# Editing a minibinder against a glyoxalase-like domain

The binder covered a patch of strands and loops on a glyoxalase-like domain-containing protein from Actinomycetes. This surface combined aromatic and aliphatic side chains, several acidic groups and a stretch near the C-terminus.

Target sequence: MHKSRIGGIFIDHPATSFEASRAFWAAAMGRTGEQDCDPYFSLGTFSGQIVIELQRLEDDTGPRVHLDVDTDDVDAEADRLETLGARRLRSCDAGRYWQMVDPGGLVFCVIPPHTTDFDEQATRWD

Starting binder, 90 residues: SDFLKRLAGLGAIPVVAADRADAEEIAALENLEVLKDEEPNRRYAVMTFKSKEENIEAGKKLVEKLAKSKDKVYRLRAGHLRRVLKKLEQ

Predicted starting complex, target first:
Amino acid sequence: MHKSRIGGIFIDHPATSFEASRAFWAAAMGRTGEQDCDPYFSLGTFSGQIVIELQRLEDDTGPRVHLDVDTDDVDAEADRLETLGARRLRSCDAGRYWQMVDPGGLVFCVIPPHTTDFDEQATRWD
Amino acid sequence: SDFLKRLAGLGAIPVVAADRADAEEIAALENLEVLKDEEPNRRYAVMTFKSKEENIEAGKKLVEKLAKSKDKVYRLRAGHLRRVLKKLEQ
């Protein structure tokens, strides 16, 4: 028994296109933004506490958009998502979160919560 | 909303954690206490100093420490705490 919710939207670009994309999306959203911790640039939040970030990729595998699935049990949520057709790709940050792929090949993350509205907004799974 | 109102009434500033052990680890960075939320599934490290101003100052120091973490989760939590503190100063 655990909970999950979409907690973040990430616009991912390799280094060769990151700065152009950062400038474009800041202007498109009418937001100045601010440097977050490397490799992230924050465009603030959307609809409450859902974060919107630019992420510079270390390799040339993008560009892409990925979602963070916030959860109070990353292993239980990853297991649940695998029964729905997702697949684990990598254990990250010493096991704190999972990188996964959906059935269509879209990469996403399953990660502990980072907002105070998690329990209010999350869906409970049995 | 109701959660933030209750925390403001207690003079506490929330810091998100995955569970109690995680909350205690985060709280130890600034010698803070963990306030157990009466809501069953919430886990918090909270700053329970005597005044709002002291809580905001402790929160800013915690933001600096979390923002330097190699862990993505702690860095995202730093961003969230920073936004909460800005709202409280307004």

The binder's helix 4 lay across the target's Phe10, Tyr40, Tyr97 and Ile111, while its strands met the target between Pro113 and Asp119. All structures and binding outcomes here were computed, not measured. A script made each variant by editing the incumbent, the best design up to that point, and the two were then compared.

## Helix 4 and its approaches

The first edit, K70Y, replaced a lysine in the binder's loop before helix 4 that only grazed the target's Asp93. Predicted affinity was maintained, and the incumbent stayed. Tyrosine grazed the same residue, suggesting that this position lay too far out for charge or ring to matter much.

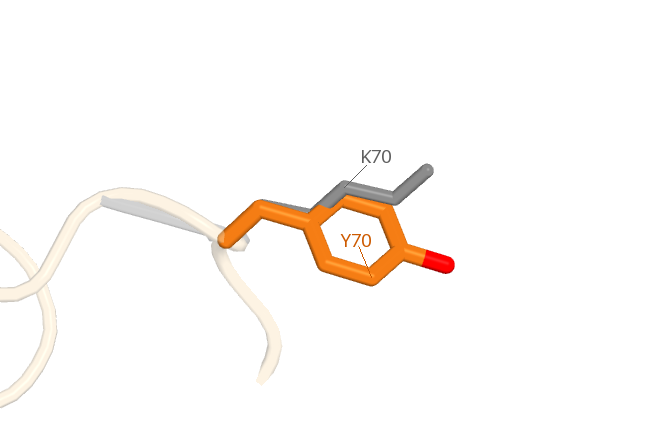
K70Y, with no target residue near enough to draw; close-ups show the old side chain in gray, the new one in orange and target residues in blue. The close-ups each come from a single predicted structure, whose polar contacts are dashed; a bond that most other predictions lack is treated as absent in the text.

The next variant combined L4I and R75F. Leu4, in binder helix 1, had brushed the target's Thr116, and Arg75, in helix 4, had rested against the target's Cys37. The computed outcome was a loss, and both edits were dropped. The variant could not be placed on the target with confidence, so there were no reliable contacts to read, and neither edit could be blamed alone.

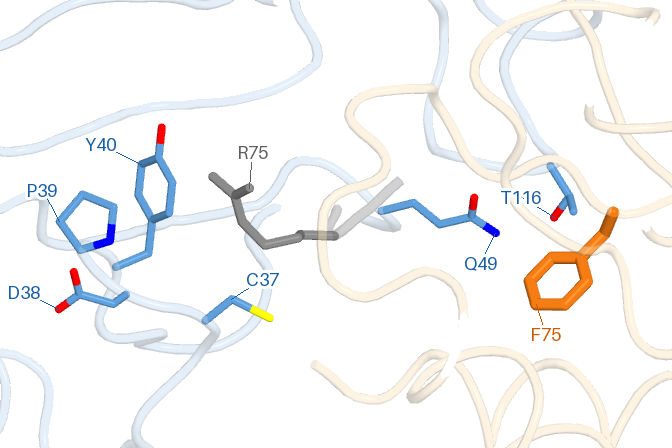
R75F, with the variant laid onto the earlier design's pose, near target residues including Cys37, Asp38 and Tyr40.

Y74N exchanged a helix 4 tyrosine, in marginal contact with the target's Arg96, for a small amide. As far as predicted binding went, it was highly beneficial, and the variant became the incumbent. Asn74 hardly reached Arg96 either. Elsewhere, the binder's Tyr44 gained a hydrogen bond to the target's Asp119, while its Val16 and His80 stopped packing against the target's Thr116. Removing the ring may have let the binder settle differently, but the local contacts did not explain the gain.

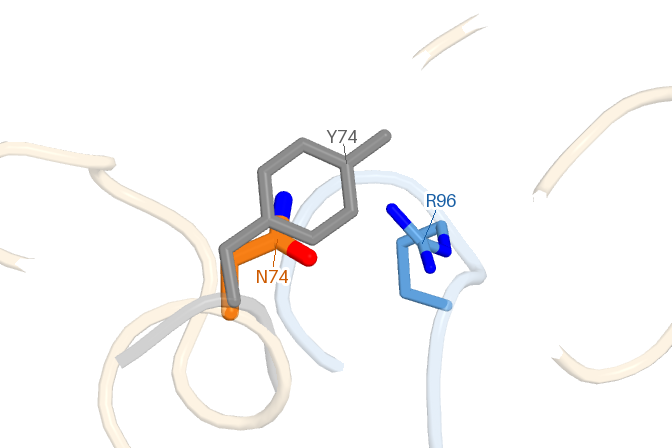
Y74N beside the target's Arg96.

K72R altered a well-connected residue of helix 4. Lys72 had packed against the target's Tyr40, Tyr97 and Ile111, with a salt bridge to Asp68 and a backbone hydrogen bond to Asp93. Modelled binding got much worse, so lysine stayed. Arginine kept those contacts and added hydrogen bonds to the target's Tyr40 and His66, although the binder's Tyr44 lost its bond to the target's Asp119. The broader guanidinium group may have fitted this site only by shifting the rest of the binder.

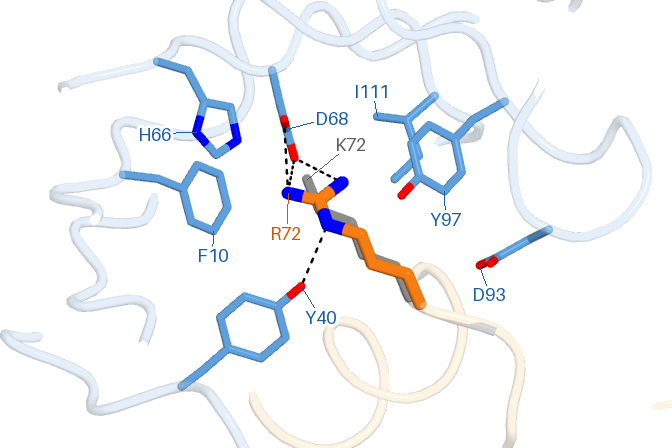
K72R among target residues including Tyr40, His66, Asp68, Tyr97 and Ile111.

A67S added a hydroxyl to the helix 3 alanine that lay against the target's Cys37. In the predictions it seemed to hurt binding badly, and it was discarded. Serine still packed on Cys37, so the contacts offered no explanation. One possibility was the cost of taking water away from a hydroxyl without giving it a new partner.

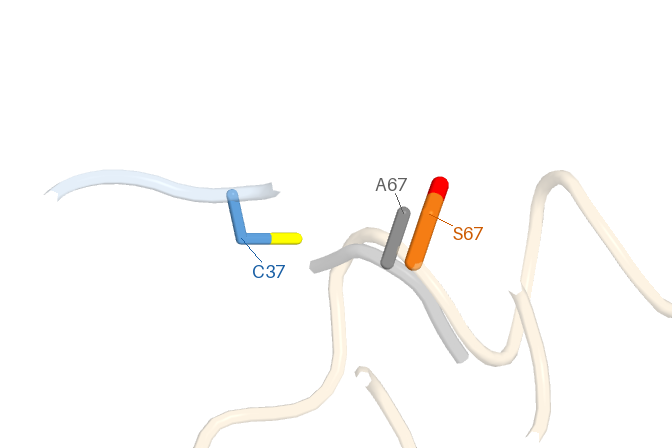
A67S next to the target's Cys37.

R75E reversed the charge of Arg75, which in this incumbent touched the target's Cys37 and hydrogen-bonded to the backbone of Asp38. The edit was predicted to reduce affinity sharply and was not kept. Glutamate packed against the target's Cys37 and Tyr40, but lost the hydrogen bond and brought negative charge close to Asp36. This acidic stretch probably suited a positive hydrogen-bond donor, which the earlier phenylalanine had not been either.

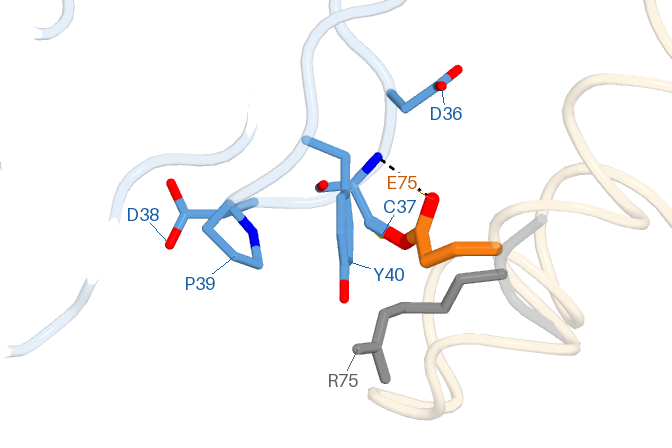
R75E alongside the target's Asp36 to Tyr40.

## Near the target's Asp119 and Arg96

Y44K replaced the strand 3 tyrosine that hydrogen-bonded to the target's Asp119. Predicted affinity worsened greatly, and the incumbent stood. Despite its complementary charge, lysine held no lasting contact with the target, and the binder's Val16 traded the target's His114 for Thr116. The ring may have supported this part of the binder in a way a flexible chain could not.

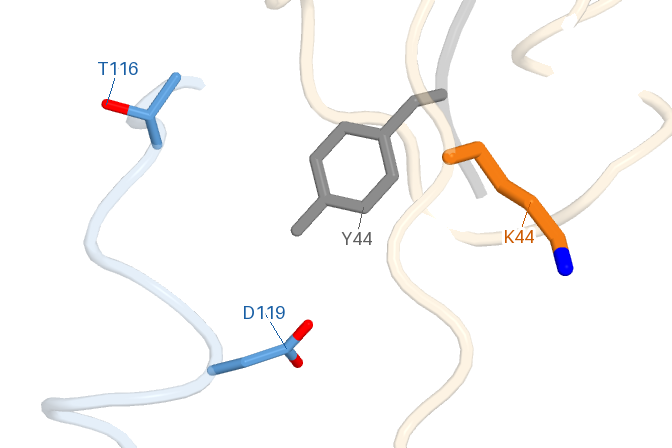
Y44K near the target's Thr116 and Asp119.

N74D put a negative charge on the helix 4 position where asparagine skimmed the target's Arg96. The computed outcome was a heavy loss, so asparagine remained. Aspartate did form a salt bridge with Arg96, but the binder's Tyr44 lost its bond to the target's Asp119. The new charge may have competed with the binder's nearby Asp71 for Arg96 and disturbed the pose. With tyrosine also faring poorly here, a small neutral group looked the best fit.

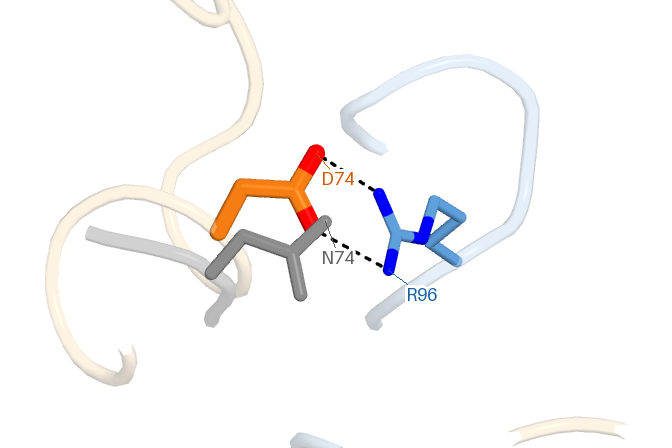
N74D beside the target's Arg96.

P40T changed a binder loop proline that had no persistent contact with the target. For modelled binding it was beneficial, and the variant took over as incumbent. Thr40 packed against the target's Asp119, while the binder's Arg42 gained a salt bridge to the target's Asp72 and packing against Phe118. Releasing proline's backbone constraint probably helped this loop approach. Hydrogen bonds from the binder's Tyr44, Arg75 and His80 disappeared, so those bonds were apparently not indispensable.

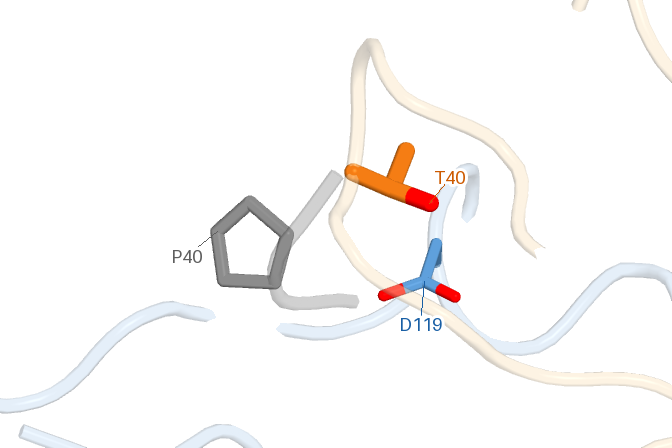
P40T near the target's Asp119, with the old binder laid onto the new pose.

## Along helix 4 and the binder's strands

K72E reversed the charge of the lysine that lay among the target's Tyr40, Tyr97 and Ile111 and paired with Asp68. Predicted binding got far worse, and the edit was rejected. Glutamate hydrogen-bonded to both tyrosines but gave up the salt bridge, the Ile111 packing and the backbone bond to Asp93. Taken with the arginine variant, this suggested that the site needed both lysine's charge and its slender shape.

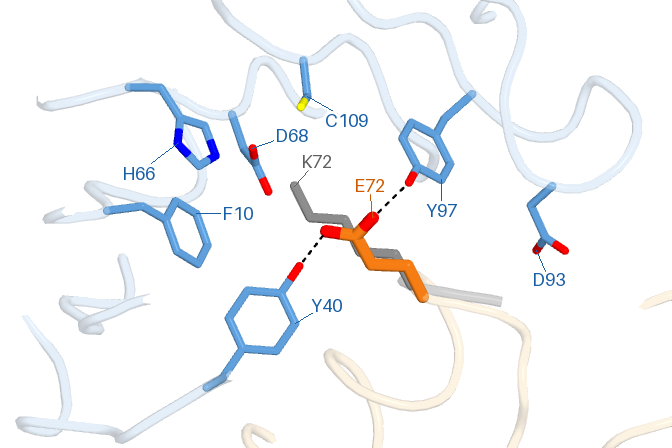
K72E among target residues including Tyr40, His66, Asp68 and Tyr97.

R82I removed an arginine late in helix 4 that formed salt bridges with the target's Glu34 and Asp36. It seemed not to matter for computed binding, and the incumbent was retained. Isoleucine only brushed Asp36, while the binder's Glu25 picked up a salt bridge to the target's Arg96. The lost pairs were probably exposed to water, where opposite charges often contribute little.

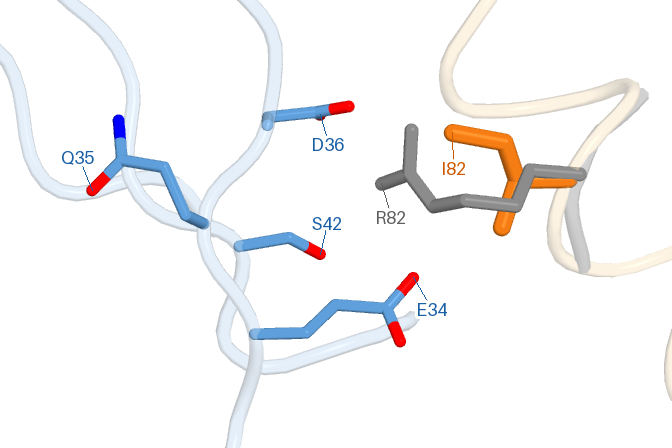
R82I near the target's Glu34, Gln35, Asp36 and Ser42.

V16I slightly enlarged the strand 1 valine that sat against the target's Pro113, His114 and Thr115. It was predicted to preserve affinity, and valine stayed. Isoleucine kept that packing and also reached the target's Phe118. There appeared to be room for the extra carbon, but little reward for it.

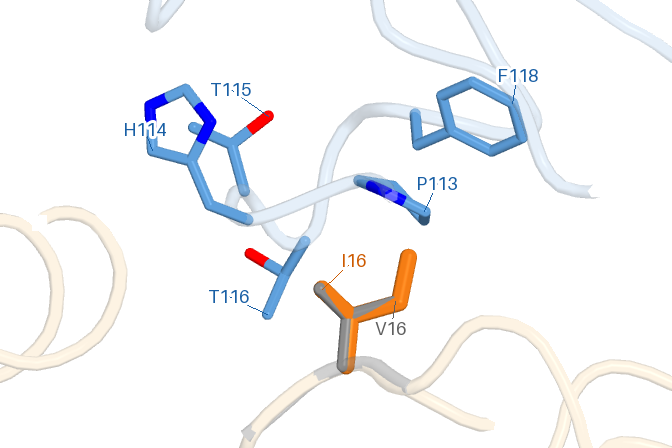
V16I against the target's Pro113 to Thr116 and Phe118.

R83T shortened a helix 4 arginine that hydrogen-bonded to the target's Ser42 and touched Thr45. Modelled affinity held level, leaving the incumbent in place. Threonine made no sustained target contact, and the binder's Glu25 again paired with the target's Arg96. This end of the helix seemed to bear little of the load.

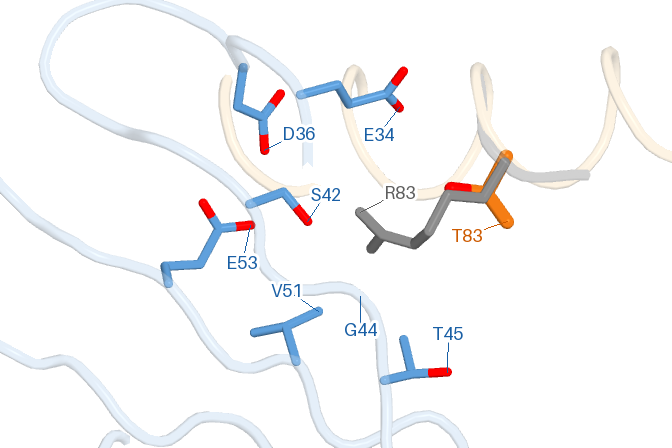
R83T near target residues including Asp36, Ser42, Thr45 and Val51.

R42Q neutralized an arginine in strand 3. Arg42 had formed salt bridges with the target's Asp72 and Asp119 and packed on Phe118, while lying near the like-charged Lys3. The predicted outcome was a wash, and the edit was not adopted. Glutamine kept the packing on Phe118 and Asp119 and hydrogen-bonded to Lys3. Turning a repulsion into a hydrogen bond may have offset the lost salt bridges.

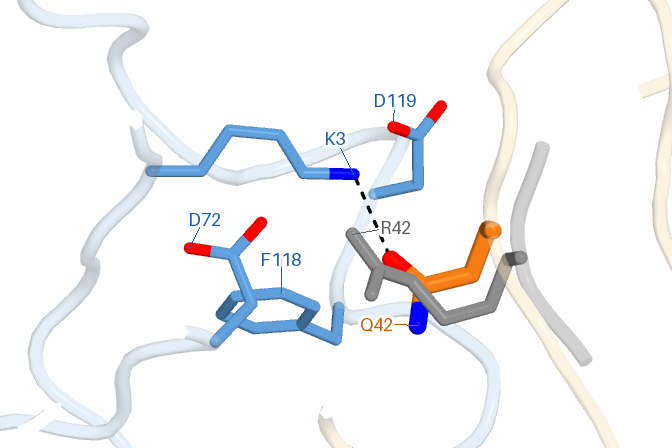
R42Q among the target's Lys3, Asp72, Phe118 and Asp119.

R82N put a short polar residue in place of the arginine paired with the target's Glu34 and Asp36. For computed binding it was neutral, so the incumbent continued. Asparagine had no stable hold on the target. As with isoleucine, the result implied that these salt bridges were dispensable.

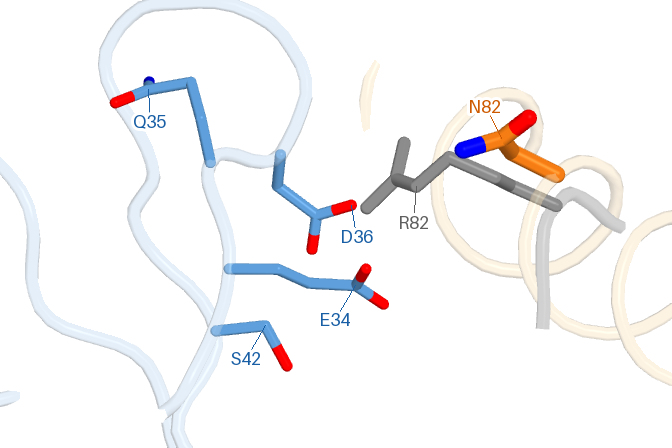
R82N near the target's Glu34, Gln35, Asp36 and Ser42.

H80T replaced the helix 4 histidine that packed against the target's Gln49 and Thr115. Predicted binding stayed about where it was, and histidine was kept. Threonine instead hydrogen-bonded to the target's His114, including its backbone, apparently an even trade for the packing.

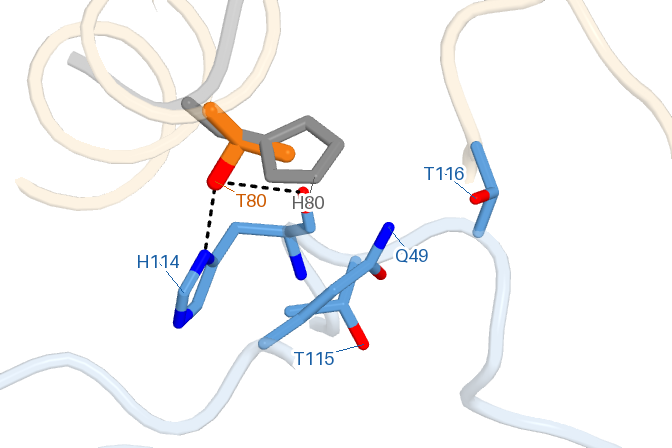
H80T near the target's Gln49, His114, Thr115 and Thr116.

## Helix 2 and strand 3

E25R and R43Y came together. Glu25, in binder helix 2, had barely reached the target's Arg96, and Arg43, in strand 3, had no consistent target contact. The pair seemed to help modelled binding, and both edits entered the incumbent. The contacts did not show why: Arg25 sat near the like-charged Arg96, Tyr43 stayed off the target, and the binder's Arg83 gained packing on the target's Val51. The effect may have been indirect, and neither edit could be credited alone.

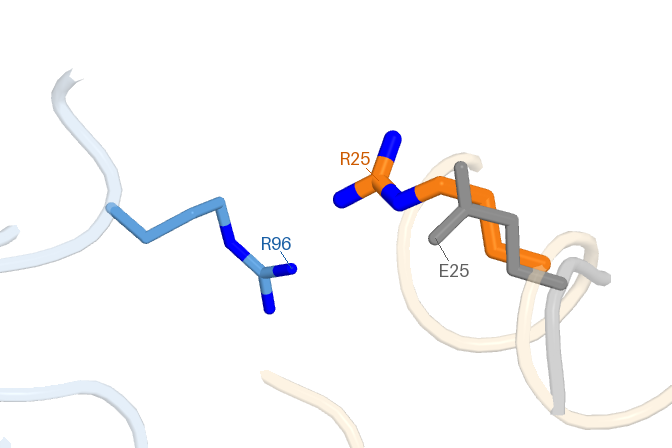
E25R near the target's Arg96.

R42K kept the positive charge at the strand 3 position that paired with the target's Asp72 and Asp119, packed on Phe118 and lay near Lys3. It was predicted to reduce affinity steeply and was discarded. Lysine retained the salt bridges and packing, yet elsewhere the binder's Ala18, Leu76 and Arg83 lost contacts with the target's Asp72, Tyr40 and Asp36, respectively. Since glutamine had been tolerated, albeit in an earlier incumbent, a flat hydrogen-bonding end group may have mattered more here than charge.

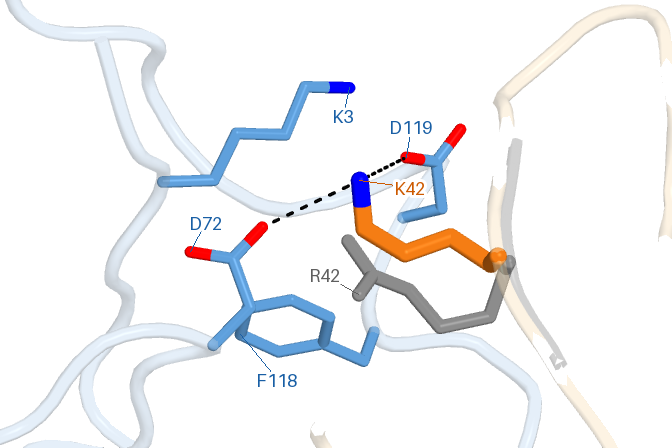
R42K among the target's Lys3, Asp72, Phe118 and Asp119.

## What the target favored

The best design carried Y74N, P40T, E25R and R43Y. It had a confidently modelled interface and was predicted to bind far better than the starting binder.

Final binder: SDFLKRLAGLGAIPVVAADRADAERIAALENLEVLKDEETNRYYAVMTFKSKEENIEAGKKLVEKLAKSKDKVNRLRAGHLRRVLKKLEQ

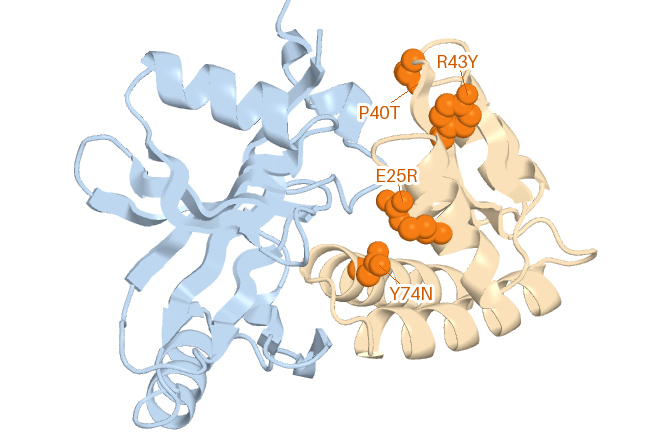
The final complex, with the target in pale blue, the binder in pale orange and side chains that differ from the start as orange spheres.

The predictions favored an interface centered on binder helix 4, with Lys72 reaching between the target's tyrosines to Asp68. Beside it, the binder's Val73 and Leu76 supplied hydrophobic packing against the target's Ile111 and Phe10, though neither was varied. Among the residues tried, the binder did best with arginine at 75 facing the acidic stretch, small nonpolar alanine at 67 against the target's Cys37, and neutral asparagine at 74.

Near the target's Phe118 and Asp119, the predictions favored a binder with threonine over proline at 40, arginine or glutamine at 42, tyrosine at 44, and valine or isoleucine at 16. The binder's Arg25 and Tyr43 were supported only as a pair, while its positions 70, 80, 82 and 83 tolerated the replacements tried.

The predictions argued against acids at binder positions 72, 74 and 75, serine at 67, and lysine at 42 or 44. They also cautioned against assuming that lysine and arginine were interchangeable, or that a new salt bridge or hydrogen bond meant a better design.